Edits to a minibinder against a MarR family regulator

The starting design was a 64-residue minibinder with three helices, set against a largely helical surface of its target, a MarR family transcriptional regulator from Bacillales.

Target sequence: MLLLLNKQISSKFERCAGISASRLQLLCKLYQVEEISQTLLQKEVGIDGAAVTRHLKQLEATEMVTRRTKPEDNRVTLVSLTDYGRARIVIFKQERSQFVAQLLQSFDETQRNQLADMLQVMNSHISSMD

Starting design: MSPFTRFFREIMKDAERAAKENGGDVREYQLVAVVGFLLFLASLDFFDDDDDVDEFLRELRRSQ

The two are predicted to dock like this:
Amino acid sequence: MLLLLNKQISSKFERCAGISASRLQLLCKLYQVEEISQTLLQKEVGIDGAAVTRHLKQLEATEMVTRRTKPEDNRVTLVSLTDYGRARIVIFKQERSQFVAQLLQSFDETQRNQLADMLQVMNSHISSMD
Amino acid sequence: MSPFTRFFREIMKDAERAAKENGGDVREYQLVAVVGFLLFLASLDFFDDDDDVDEFLRELRRSQ
């Protein structure tokens, strides 16, 4: 049930946003670092290596990321966001923030705090289940 | 229309459809859908890190 619901939510997100949740997770990790090896990126996001390779190739083609071979070890590929890629992530964060503000506009501060508290509790329970 | 607005509308319509198909209360189905949607949004920005989830929850508390 929960696994099927998460998969359905991810599929709906991809159709509506034009970007898969896994690709967005890659971008968010790349946003947190200046540069990272593709192998470490795969480990940290927990996504299949073939899928990571496909995402990075497509992101490179749209100038969101750059890849380079490590000079001292040509088996190592290093990945980083471009300035354009970083700007696109900022826009995505702003769009999310604006949507949340609109969604909650009729709730007062007390109601918003109660909602956040309930979500935090639910998130803690879900995390302990894994 | 923002992609988040389009996504939320689909989530709410699917919950309404599921409730009607199962003879259930639309409001209960939509509540579960909204909770799942919000937790999904909280998980998108960063990989599993408590600071990322806390940042999203702080955004919810503040409005604006």

The binder's first helix laid F4, F7 and F8 across a patch that included target F13, F92 and F99. Its second helix reached target I9 and L119, and its third ran from target R96 to N123. Every structure and binding outcome described here was computed, and none was measured. Each trial edited the best design so far, called the parent.

1. For G36E/E59R, predicted binding to the target was steady, and the parent stayed. Binder E59 had formed a salt bridge with target R96 and a hydrogen bond with S97, whereas arginine sat near the like charge of target K93. Binder E36 only grazed the target's N-terminal segment. The contacts did not explain why the lost pairing cost so little.

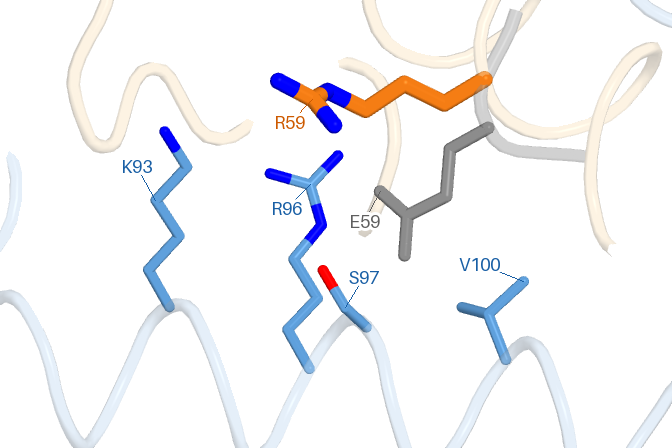
E59R near target K93, R96 and S97, with the old side chain gray, the new one orange and target residues blue. Only one of the repeated predictions is pictured each time, with dashes for its possible hydrogen bonds; the description keeps to bonds found in a majority of the models.

2. Between the parent and the F7A/E59R variant, the better predicted binder was the variant, by far, and it became the parent. Binder A7 kept contact with target F13 and C16 but gave up I9 and K12. The pose shifted, and binder R59 now lay against target N113 and A116, forming a salt bridge with D117. Removing the ring may have allowed this seating, though neither edit was tested alone.

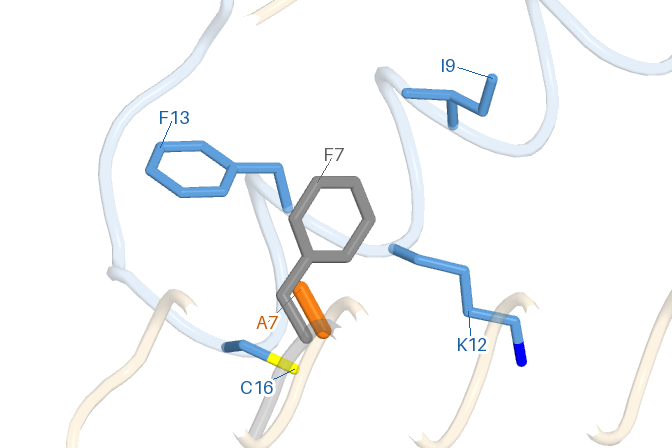
F7A beside target I9, K12, F13 and C16.

3. Given A7F/Q64R, predicted binding dropped, and the edits were discarded. The restored ring regained target I9 and K12, while binder position 64 lost its faint contact with target Q120. Extra contact at binder position 7 was no guarantee of a better fit.

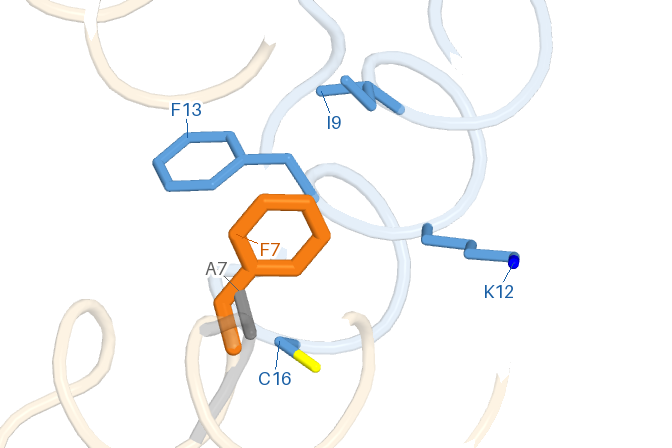
A7F beside target I9, K12, F13 and C16.

4. For F40L/F56A, modelled binding was far lower, so the parent stood. Binder F56 had nestled among target V100, L104, R112, L115 and A116, and alanine held none of them. Binder L40 kept target F13 but lost I9, and the pose moved. Burying less hydrophobic surface was the likely cost.

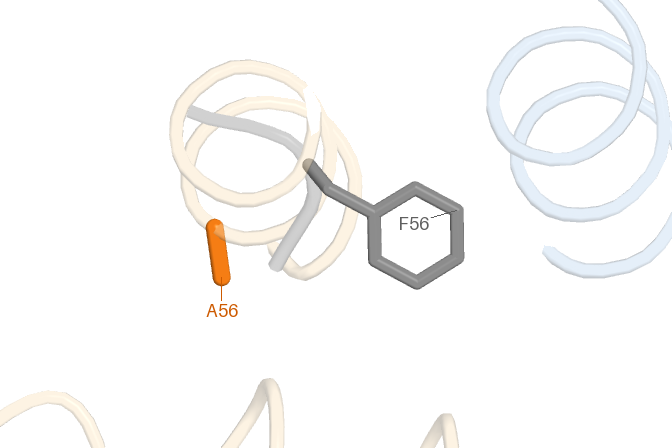
F56A, with the old binder laid onto the new pose and no target residue near enough to draw.

5. Of the parent and the R6K/L44R variant, the parent was predicted to bind better and was retained. Binder K6 lacked the arginine's hydrogen bond to the backbone of target C16. In the loop after the second helix, binder L44 had rested against target L24, C28 and F92, but arginine found no stable partner and the pose shifted. A charge probably suited this nonpolar patch poorly.

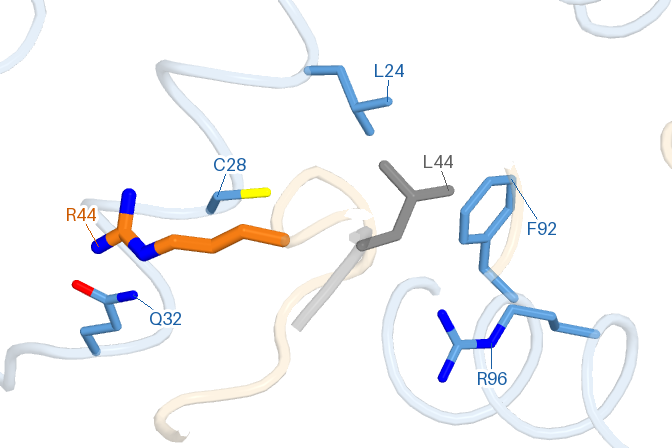
L44R with target L24, C28, Q32, F92 and R96.

6. With E10D/R62Y, computed binding stayed level, and neither edit was kept. Binder position 10 traded a salt bridge with target K12 for one with R15, a plausibly even exchange. Binder position 62 lost its backbone hydrogen bond to target Q120 without evident net cost.

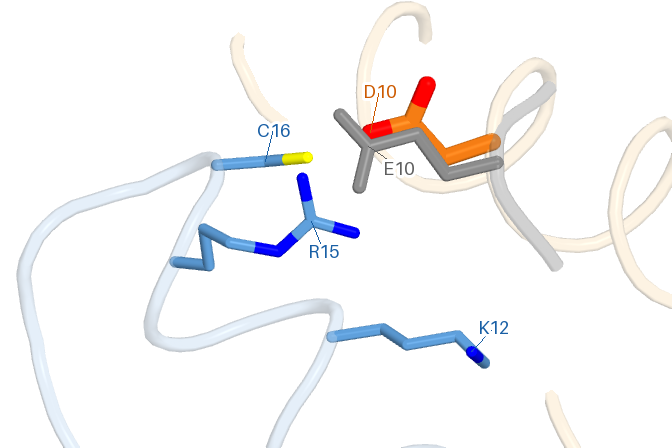
E10D near target K12, R15 and C16.

7. For A7L/L39E, predicted binding was lower, and the parent remained. Binder L7 touched target K12 and F13 but left C16, and binder F4 lost target F13. Binder E39 replaced packing against target N123 with a hydrogen bond. The result fitted a preference for a small binder residue at 7, although the new charge could also have hurt.

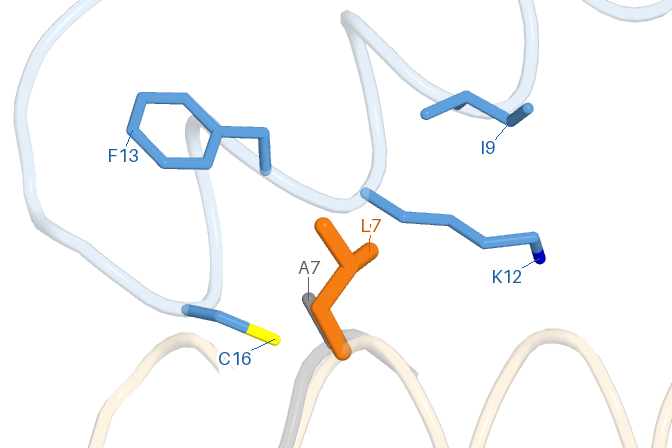
A7L beside target I9, K12, F13 and C16.

8. Between the parent and the F4I/A33L/L44Q variant, the prediction strongly favored the parent, which stayed. The variant could not be placed reliably on the target, so its contacts were unknown. Binder F4 had lain among target F13, F92 and F99, and binder L44 against target L24 and C28. Disturbing these hydrophobic contacts may have mattered, as may enlarging binder A33 near target I9.

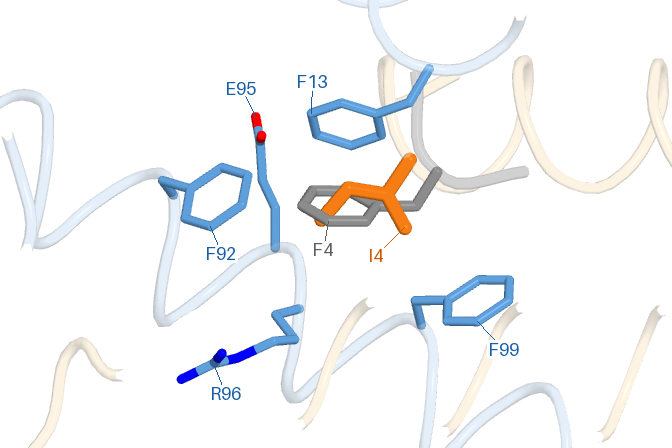
F4I with target F13, F92, E95, R96 and F99.

9. Given D14K/F46S, modelled binding dropped sharply, and both edits were rejected. Binder F46 had reached from the loop into a pocket lined by target L27, C28, Y31, I89, F92 and K93, which serine was presumably too small and polar to fill. Binder K14 also replaced a salt bridge to target K12 with a like charge, and the pose changed.

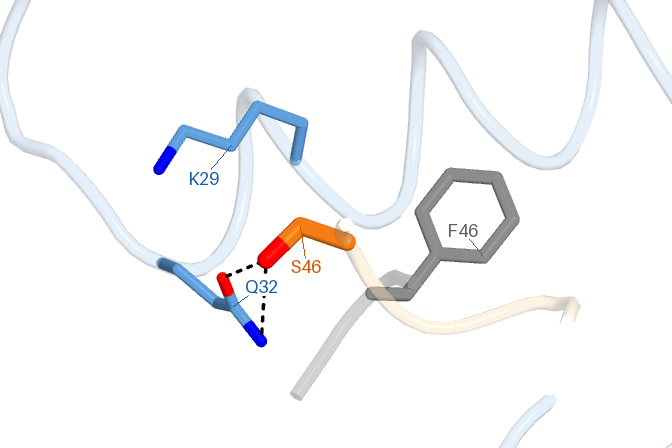
F46S near target K29 and Q32, with the old binder laid onto the new pose.

10. For F56Q/R59Y, expected binding was lower, leaving the parent in place. Like alanine before it, glutamine at binder position 56 made no lasting contact. Binder Y59 lay against target R96 and V100, giving up the salt bridge to D117. The tyrosine's packing apparently could not repay these losses.

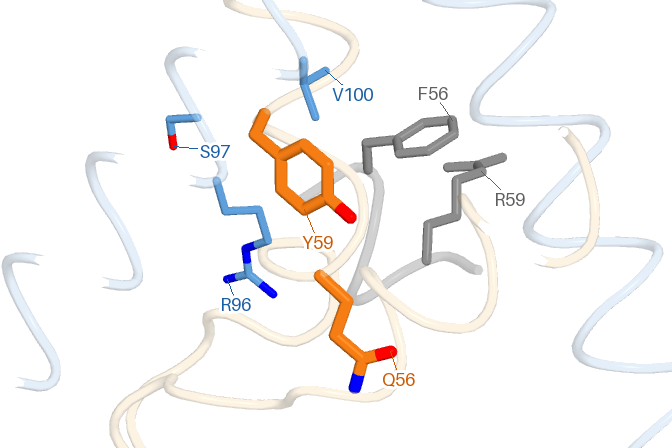
R59Y and F56Q near target R96, S97 and V100, with the old binder laid onto the new pose.

11. Of the parent and the L44F/D52P variant, the better predicted binder was the variant, which was carried forward. Binder F44 kept target L24, C28 and the backbone hydrogen bond to R96, and extended to A21 and Q25. Neighboring binder S43 gained a backbone hydrogen bond to target Q25. Binder P52 merely brushed target R112, so the ring seemed the likelier contributor, though proline may have steadied the start of the third helix.

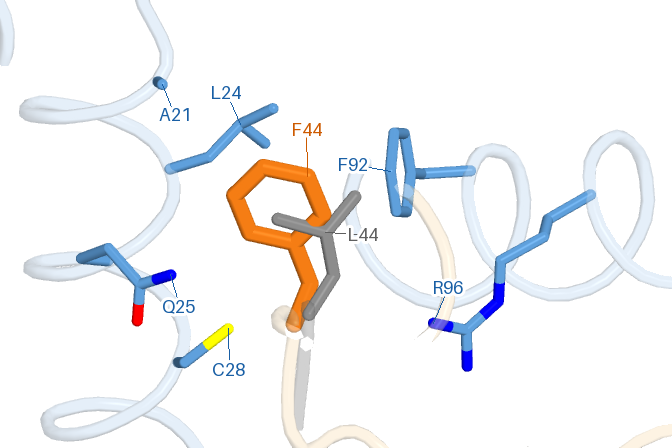
L44F among target A21, L24, Q25, C28, F92 and R96.

12. With G36R/E55R, predicted binding rose, and the variant became the parent. Where glycine had scarcely met the target, binder R36 lay along target L4, N6 and I126, hydrogen-bonded to the L4 backbone and formed a salt bridge with D130. Binder R55 paired with target E109, where glutamate had found no partner. Both arginines met acidic residues, and either could have supplied the gain.

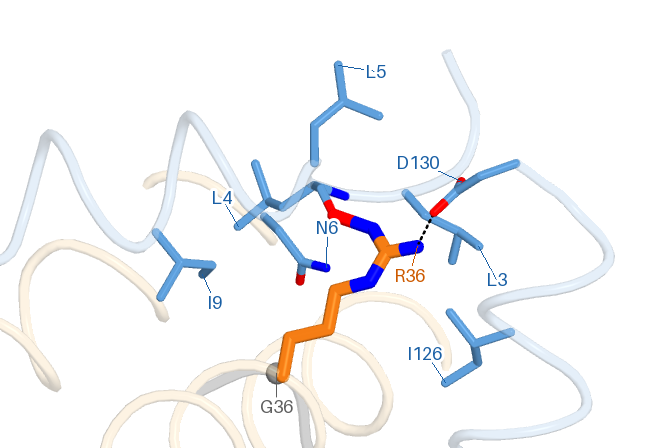
G36R among target L4, N6, I9, I126 and D130.

13. For V35A/F47G/V53A, computed binding was steady, and the parent was kept. Binder A35 had only a loose hold near target M122 and I126, and binder G47 lost the ring's contact with target R96. Binder A53 still met target S97, V100 and A101. The larger side chains seemed dispensable, unless gains such as a salt bridge from binder D48 to target K93 compensated.

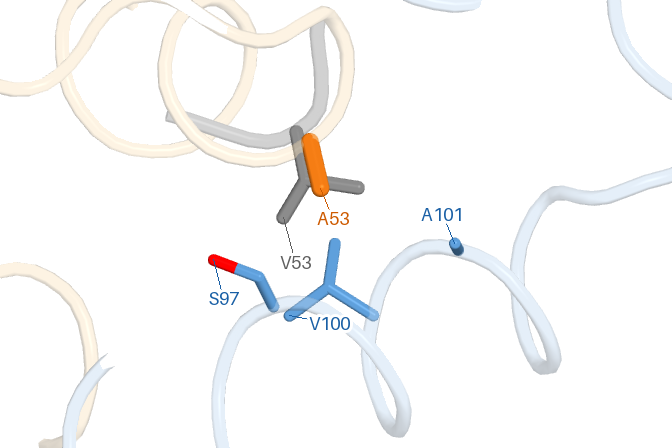
V53A beside target S97, V100 and A101.

14. Between the parent and the F44L/R55A variant, the stronger modelled binder was the parent, so it stayed. Binder L44 withdrew from target A21 and Q25, and binder S43 lost its hydrogen bond to the latter. Binder A55 could not pair with target E109. The edits undid contacts gained in trials 11 and 12, but their costs could not be separated.

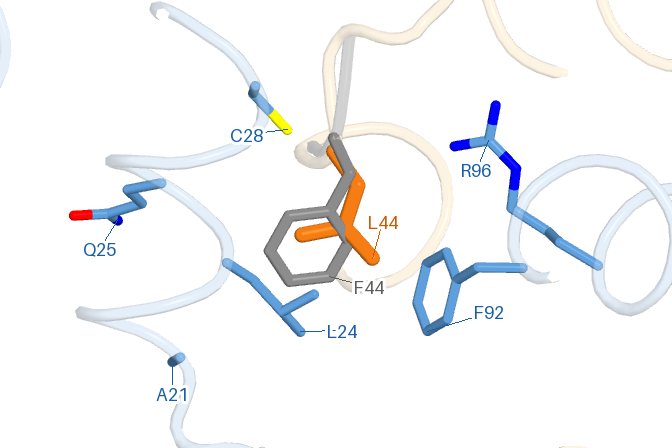
F44L among target A21, L24, Q25, C28, F92 and R96.

15. Given A15P/V53L, predicted binding fell steeply, and the edits were set aside. Binder A15 had only skimmed target L4, but proline lacks an amide hydrogen and may have distorted the first helix, where binder E10 lost its salt bridge to target K12. Binder L53, despite its greater size, lost contact with target V100.

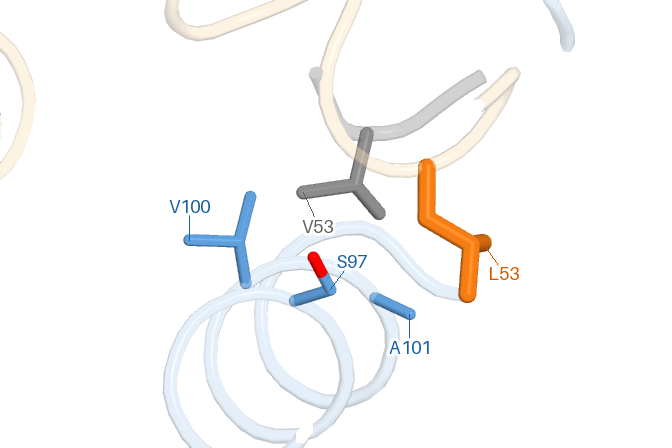
V53L beside target S97, V100 and A101.

16. For D14E/L38K/L60V, expected binding was much lower, and the parent stood. Binder E14 preserved the salt bridge to target K12, and binder V60 still met target A116 and L119. Suspicion therefore fell on binder K38, which put a charge against target L119 in hydrophobic surroundings, although binder E10 also lost its pairing with target K12.

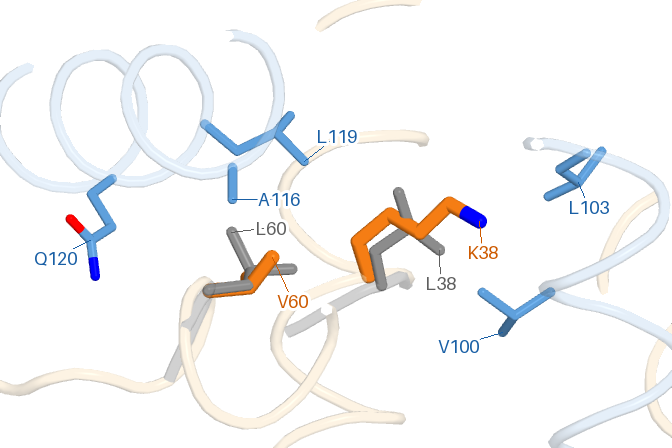
L60V and L38K with target V100, L103, A116, L119 and Q120.

17. Of the parent and the E28L/L41I/V53A variant, the variant was predicted to bind better and took over as parent. Binder I41 kept target F99 and the backbone hydrogen bond to R96, and added packing against that arginine. Binder A53 retained target S97 and V100, while binder position 28 stayed clear of the target. A closer fit by isoleucine was a plausible cause, but no variant isolated it.

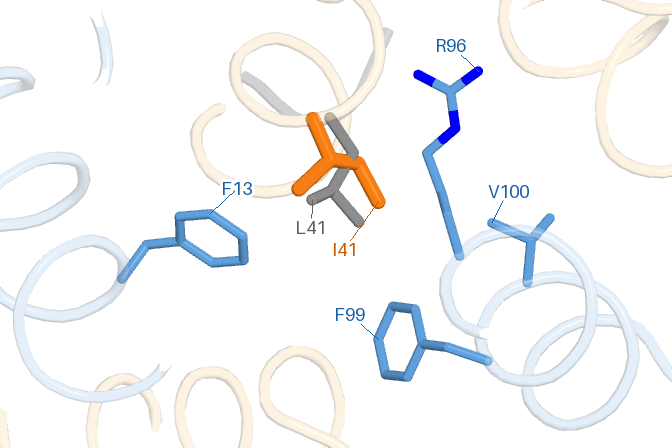
L41I among target F13, R96, F99 and V100.

18. With A7F/P52D/R55D, modelled binding dropped, and none of the edits was kept. Binder F7 again reached target I9 and K12, as in trial 3. Neither new aspartate held the target, and binder position 55 lost its salt bridge to target E109. Added bulk, reversed charge or the missing proline could each have contributed.

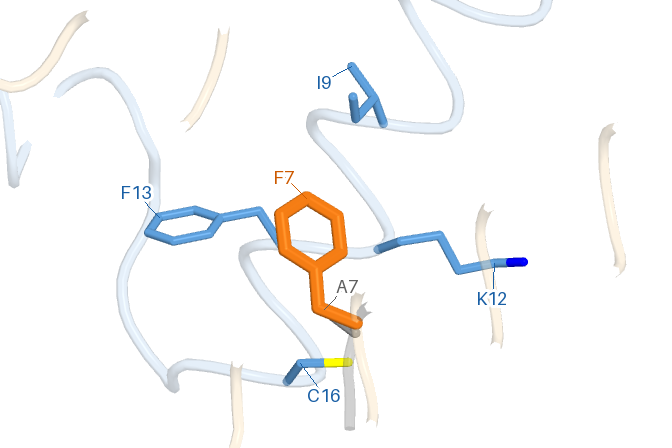
A7F beside target I9, K12, F13 and C16.

19. For R36L/P52D/A53L, predicted binding was far lower, and the parent remained. Binder L36 lay against target L5, N6 and I9 but could bond with neither the L4 backbone nor D130. Binder D52 had no partner, and binder L53 again lost target V100. The leucines' packing apparently did not replace what had been removed.

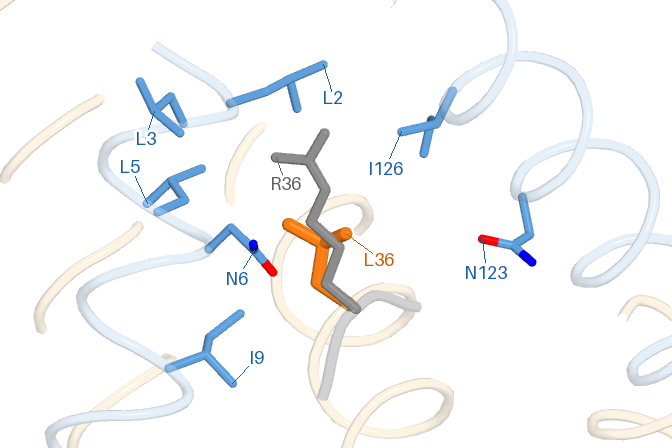
R36L with target L5, N6, I9 and I126.

The best design came from trial 17. It carried F7A/E28L/G36R/L41I/L44F/D52P/V53A/E55R/E59R and was predicted to bind far better than the start, with a confidently modelled interface.

Final design: MSPFTRAFREIMKDAERAAKENGGDVRLYQLVAVVRFLLFIASFDFFDDDDPADRFLRRLRRSQ

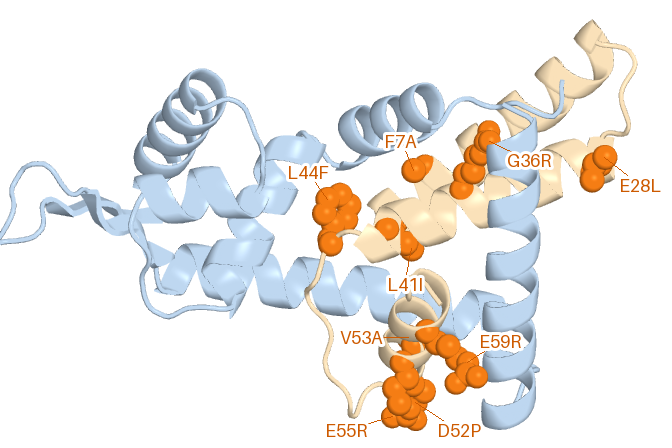
The final complex, with the target pale blue, the binder pale orange and side chains that differ from the start as orange spheres.

Against this target, the predictions favored a broad hydrophobic interface carried by aromatic side chains. Binder F4 and F40 lay by target F13, binder F44 by target A21 and L24, binder F46 in the pocket at target Y31 and F92, and binder F56 by target L104 and L115. Around these they favored complementary charges: binder arginines at 36, 55 and 59 facing target D130, E109 and D117, and binder acids at 10 and 14 near target K12. The preferred designs had alanine at binder position 7, alanine or valine at 53, and an aliphatic residue at 41.

Because edits came in groups, each preference remained an inference. On that footing, the predictions argued against shrinking those aromatic residues or making them polar, placing charge at binder position 38 or 44, adding bulk at 7 or leucine at 53, and putting proline in the middle of the first helix.